# Mutational analysis of a minibinder against a disulfide oxidoreductase

The target was a disulfide oxidoreductase.

Target sequence: MEKITKEMILEKVITKYPKTVEVFFKNGLPCATCQLVSGETVEQAAESHGIKLEKLLKDLNSSIKKK

Starting minibinder: SNEELAAMLDMEEGGEDESLDEVIERLSILMVRSALVFKRMRKAGKSARTLARMMRLMHRMADEMMRLIKEKDKEPSKRFIRDATREAKAIARN

The predicted pose of the binder on its target:
């Protein structure tokens, strides 16, 4: 079961999992301003920035499974 | 209160042998907390000038994260985190 889903609000994702900030940056989605205050979902942010959603979700969920 | 906002930005100190990943995580935490403080400041009706100061600082945090990930030189980032934390607290107290 994936802990981070496309429907989650991006601000909630990074608040719950600060490690995901680096993942967003590496995928071309700096999280410092508009996304944090806009209320966009992960899916919406990926779409608006032309980022492949499936890869982003894979990278995000991999980042929080560190042992 | 302004002191409660500033307290949200209290950061743990990094150790002398802090790794690149640990510095990246500390900067990430600062960015997340700054965004949360920004939202609270906006809801509390802080002036447009004060909000713009915090937004500019948050942009500098994003620039520093980009540099850190690209260059992997953690020492300037350690100084940045210390200085930016102090600045963010001062803005929140305004």

Nothing was measured in the laboratory, and every structure and effect described here was computed.

## 1. Trial of p.Lys39Arg

The mutation p.Lys39Arg, in the binder's second helix, was predicted to weaken binding relative to the starting design, which served as the reference. Arginine preserved the lysine's salt bridge with target Glu11, although binder Met31 lost contact with target Ala32. Positive charge alone was apparently insufficient, and the bulkier guanidinium group may have fitted less well.

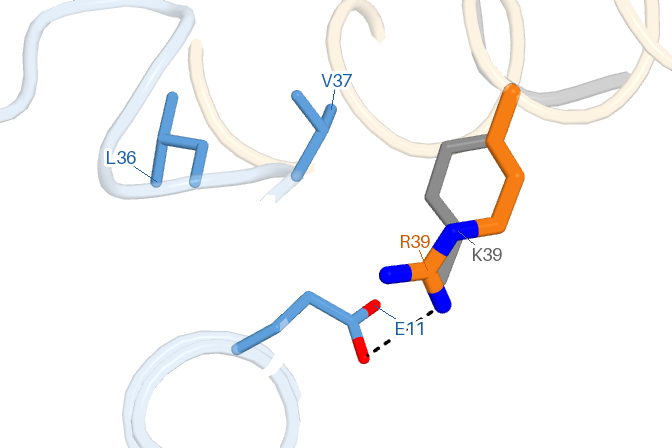
The p.Lys39Arg site beside target Glu11, Leu36 and Val37, with the old side chain in gray, the new one in orange and target residues in blue. These views use one predicted model apiece and draw its polar contacts as dashes; the description keeps to bonds found in a majority of the models.

## 2. Trial of p.Lys39Ile

With p.Lys39Ile, predicted affinity was lower than that of the reference. The variant could not be placed reliably on the target, so its contacts were unknown. Isoleucine cannot form a salt bridge with target Glu11, and both substitutions here suggested a preference for lysine's slender, flexible, charged side chain. Lys39 was retained.

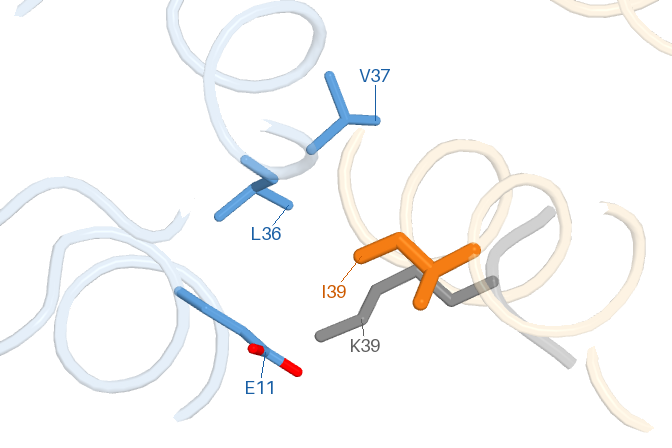
The p.Lys39Ile site with target Glu11, Leu36 and Val37.

## 3. Trial of p.Ile29Met

Introducing p.Ile29Met into the second helix was predicted to weaken binding. Methionine rested against target Pro18, as isoleucine had. Elsewhere, binder Met66 gained contact with target Pro30, while binder Met31 lost target Ala32. A compact side chain may have suited the rigid proline ring better than a long, flexible one, and Ile29 was kept.

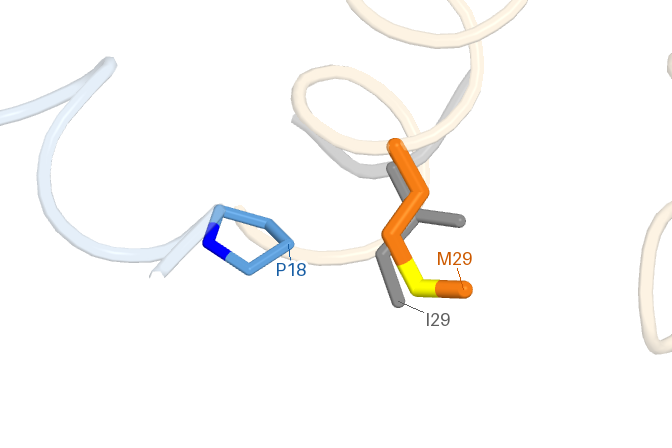
The p.Ile29Met site next to target Pro18.

## 4. Trial of p.Val32Ile

For p.Val32Ile, also in the second helix, predicted affinity was higher. Valine had lain against target Ile14 and Thr15, whereas isoleucine kept Ile14 and exchanged Thr15 for Pro18 and Val21. The added methylene group probably reached further into this nonpolar patch while preserving valine's β-branched shape. This variant became the reference.

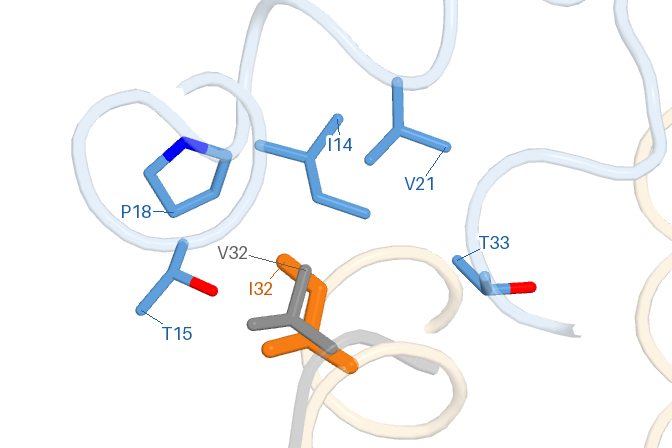
The p.Val32Ile site among target Ile14, Thr15, Pro18, Val21 and Thr33.

## 5. Trial of p.Ser28Tyr

A large weakening of binding was predicted for p.Ser28Tyr. The serine, one helical turn from binder Ile32, had sat against target Val21, but the tyrosine variant yielded no dependable arrangement of the complex. The likeliest explanation was that the helix approached the target too closely here to admit an aromatic ring. The mutation was discarded.

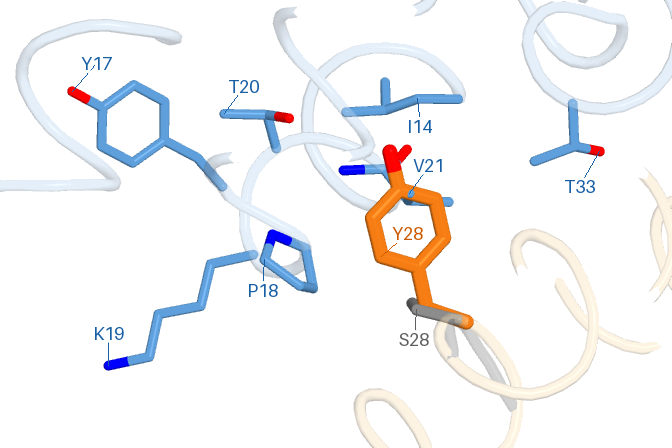
The p.Ser28Tyr variant laid onto the reference pose, with target Ile14, Tyr17, Pro18, Lys19, Thr20, Val21 and Thr33.

## 6. Trial of p.Glu25Ile

Predicted affinity was much lower with p.Glu25Ile. In the reference, this glutamate of the second helix only grazed target Lys19, and after mutation the binder's position became uncertain. So light a contact did not readily explain the effect, although attraction between opposite charges can act without close packing. Glu25 remained in place.

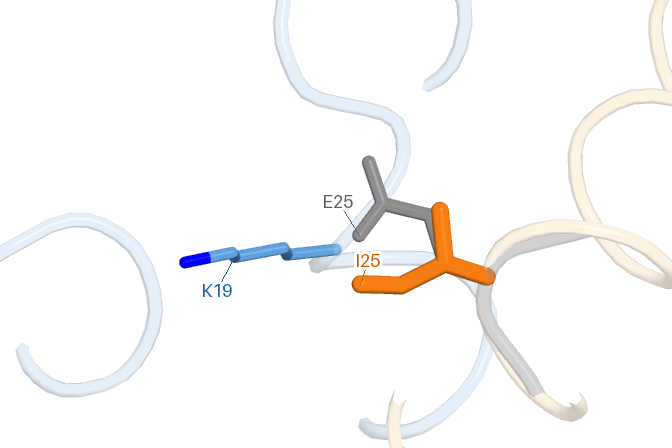
The p.Glu25Ile variant superimposed on the reference pose near target Lys19.

## 7. Trial of p.Asp10Asn

The loop mutation p.Asp10Asn left predicted affinity essentially unchanged. Neither residue made lasting contact with the target, consistent with the charge being dispensable here. Binder Phe38 gained a contact with target Val37, without evident benefit, and the reference stood.

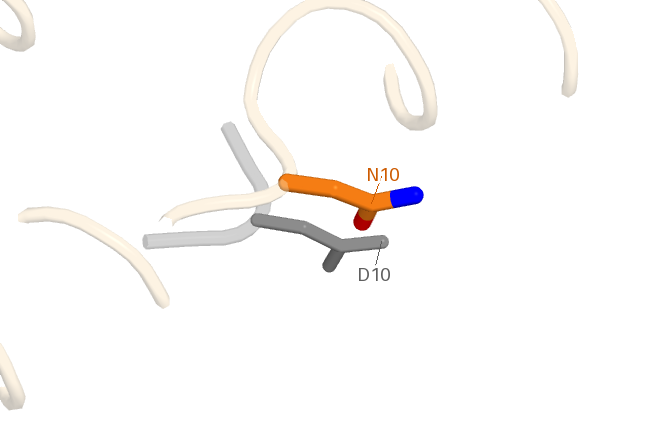
The p.Asp10Asn site, with no target residue near enough to be drawn.

## 8. Trial of p.Ile32Leu

The substitution p.Ile32Leu was predicted to weaken binding greatly. Leucine still met target Ile14, but lay against Thr15 and Leu36 instead of Pro18 and Val21. Because the two side chains are isomers, shape probably mattered more than size. Leucine branches further from the backbone than valine or isoleucine, which may have directed its bulk unfavorably. Ile32 was retained.

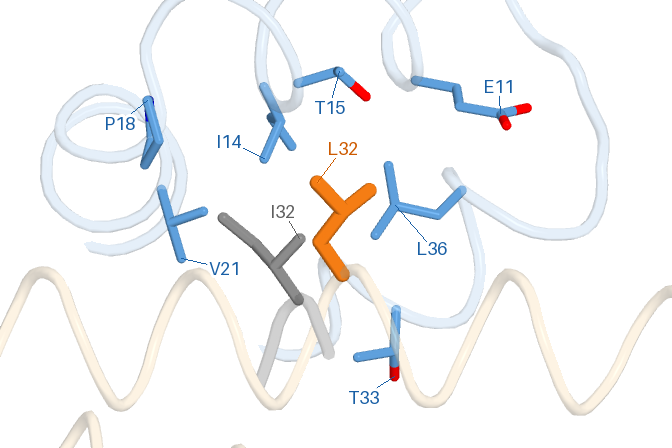
The p.Ile32Leu site with target Glu11, Ile14, Thr15, Pro18, Val21, Thr33 and Leu36.

## 9. Trial of p.Arg42Met

Further along the second helix, p.Arg42Met gave a lower predicted affinity. Arginine had made no persistent contact with the target, and methionine merely brushed target Val37. The contacts did not explain the decline, though a nonpolar side chain may have been poorly suited to this peripheral position. The mutation was not adopted.

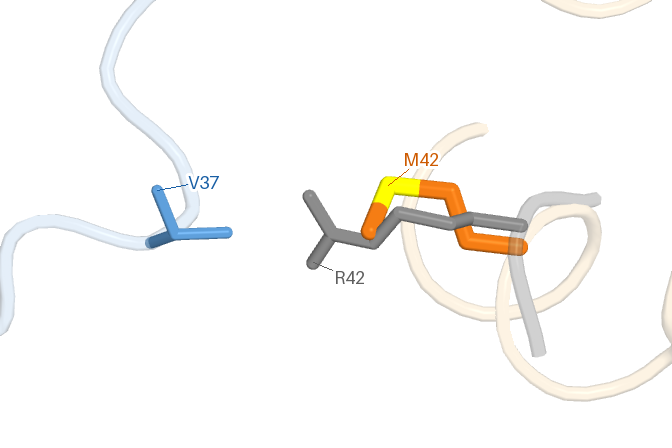
The p.Arg42Met site near target Val37.

## 10. Trial of p.Arg42Gln

No appreciable change in binding was predicted for p.Arg42Gln. Like arginine, glutamine did not engage the target consistently. Set beside the methionine result, this suggested that polarity mattered more than positive charge at this position. The reference kept Arg42.

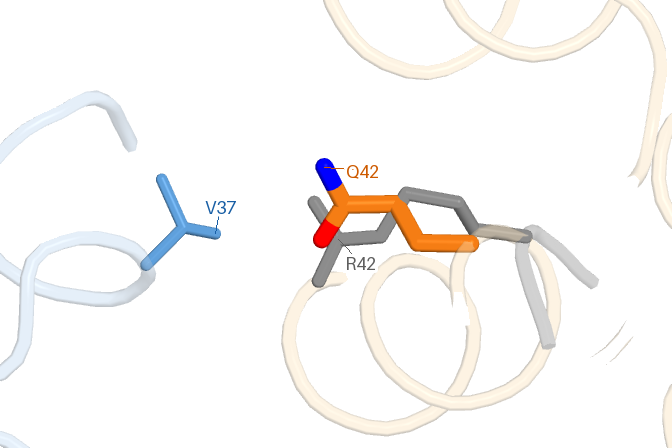
The p.Arg42Gln site near target Val37.

## 11. Trial of p.Met65Gln

In the third helix, p.Met65Gln was predicted to weaken binding severely. Methionine had been in contact with the ring of target Phe25, as had binder Met31, whereas the variant lacked a reliable binding geometry. Glutamine is similar in length but ends in a polar amide, which was probably costly to bury against an aromatic surface. Met65 was preserved.

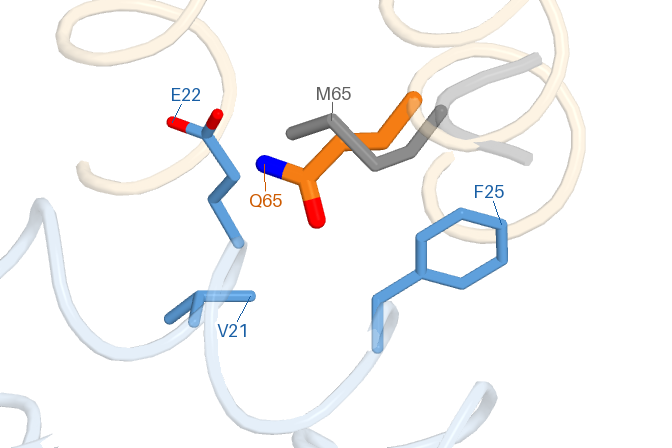
The p.Met65Gln site with target Val21, Glu22 and Phe25.

## 12. Trial of p.Met31Gly

Predicted affinity was far lower after p.Met31Gly. The methionine had extended from the second helix to target Phe25 and Thr33, and without it no trustworthy complex was obtained. Glycine presumably left a cavity in the interface, and its flexible backbone may also have loosened the helix. The reference was unchanged.

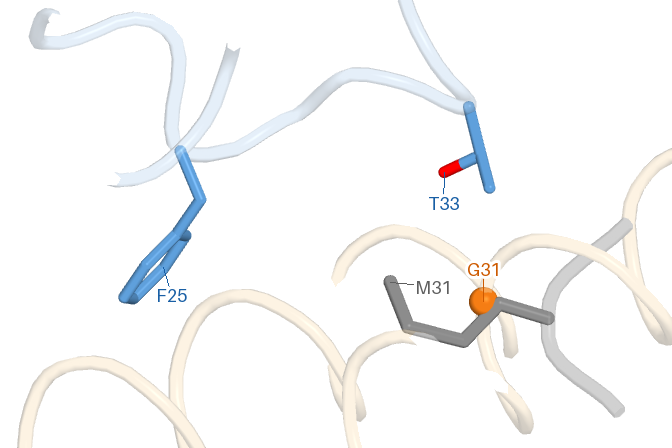
The p.Met31Gly site facing target Phe25 and Thr33.

## 13. Trial of p.Ile29Trp

The p.Ile29Trp variant had a lower predicted affinity than the reference. Tryptophan lay more fully against target Pro18, which isoleucine touched only lightly in this background. Binder Ile32 also gained target Thr15, and binder Phe38 gained target Val37. These additions did not explain the outcome, but the methionine and tryptophan results both pointed to a preference for a compact residue. Ile29 stayed.

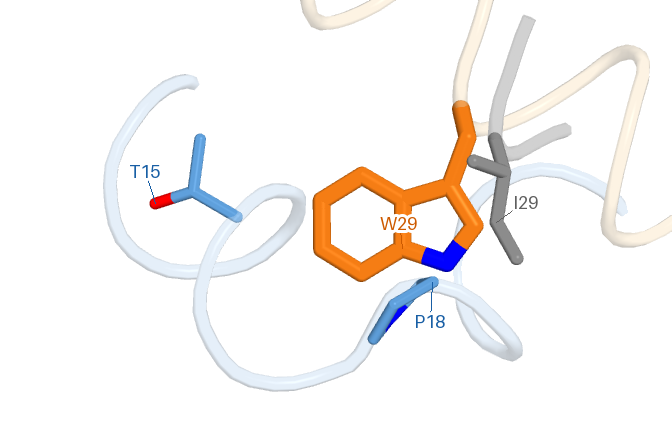
The p.Ile29Trp site with target Thr15 and Pro18.

## 14. Trial of p.Glu25Ser

Binding was predicted to weaken sharply with p.Glu25Ser. The glutamate's marginal contact with target Lys19 disappeared, and serine found no stable partner on the target. Since polar and nonpolar replacements had fared similarly, the negative charge may have been important, either in attracting the target or in stabilizing the binder's helix. Glu25 was again retained.

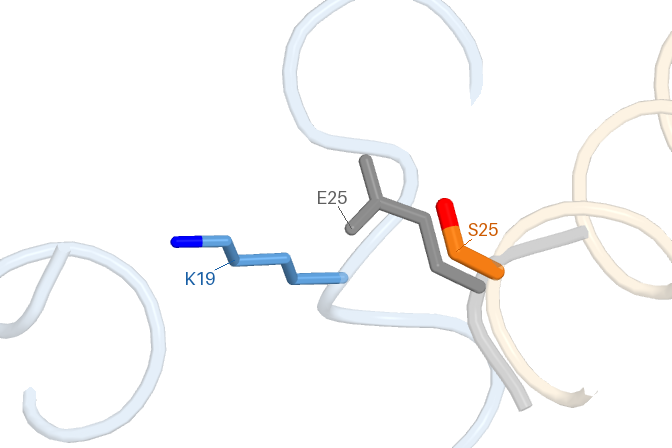
The p.Glu25Ser site near target Lys19.

## 15. Trial of p.Met31Ile

The mutation p.Met31Ile was predicted to strengthen binding. Isoleucine maintained methionine's contacts with target Phe25 and Thr33, and binder Leu36 gained a contact with target Val37. Together with the glycine result, this suggested a need for nonpolar bulk, with the less flexible isoleucine perhaps seating the helix more snugly. The variant became the new reference.

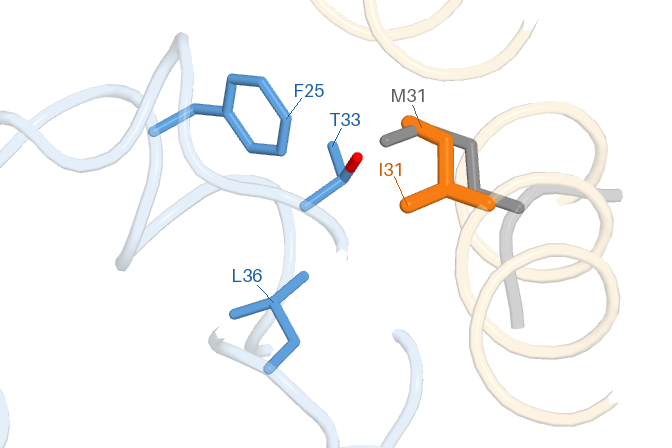
The p.Met31Ile site with target Phe25, Thr33 and Leu36.

## 16. Trial of p.Gly15Asp

With p.Gly15Asp, predicted affinity stayed about the same. This loop position made no sustained contact with the target before or after mutation, so the added charge probably faced solvent. The mutation was not carried forward.

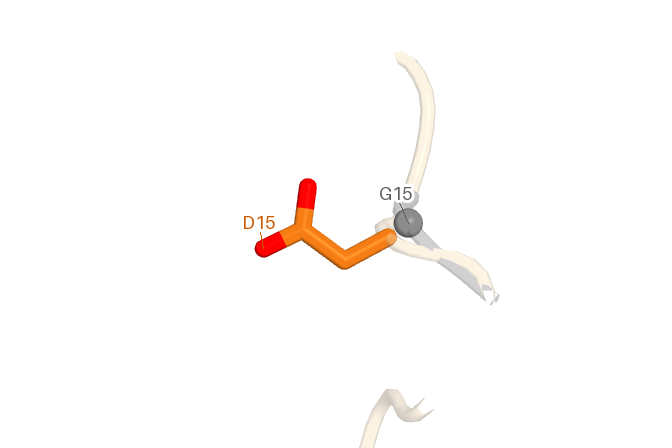
The p.Gly15Asp site, with no target residue close enough to appear.

## The resulting design

The best design overall was p.Met31Ile/p.Val32Ile. Its interface was modelled with confidence, and its predicted affinity was much higher than that of the starting design.

Final sequence: SNEELAAMLDMEEGGEDESLDEVIERLSILIIRSALVFKRMRKAGKSARTLARMMRLMHRMADEMMRLIKEKDKEPSKRFIRDATREAKAIARN

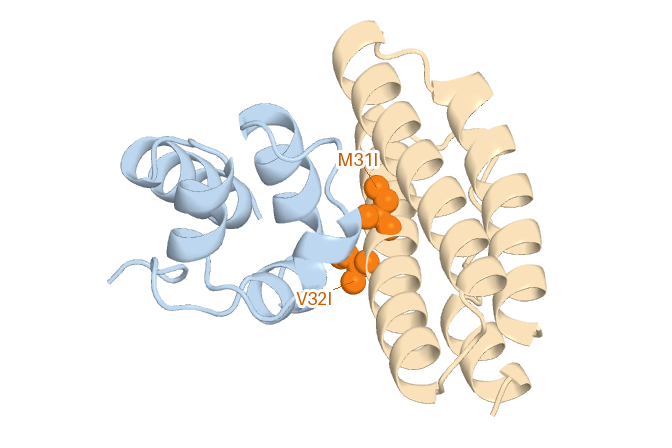
The whole final complex, with the target in pale blue, the binder in pale orange and the side chains differing from the start as orange spheres.

## Requirements of the target

The predictions favored a largely nonpolar interface built on the binder's second and third helices. Isoleucine was preferred at binder position 32, against target Ile14, Pro18 and Val21, and at position 31, against target Phe25 and Thr33. Binder Ala62, Met65 and Met66 also covered Phe25, and position 65 appeared to need a nonpolar side chain. Binder Ile24 and Ile69 met target Glu22, Ala35 and Leu36 met target Val37, and Met55 and Met58 met target Cys34, although none of these positions was tested.

Around this core, the predictions favored a small residue at binder position 28, a compact isoleucine at 29, glutamate at 25 near target Lys19, and lysine at 39 paired with target Glu11. Position 42 accepted either polar residue examined, and the loop mutations at 10 and 15 made little difference. The changes to avoid were added bulk at 28 or 29, glycine at 31, leucine at 32, methionine at 42, a polar amide at 65, and replacement of Glu25 or Lys39. Overall, the predictions favored closely matched side-chain shape over greater size or additional contact.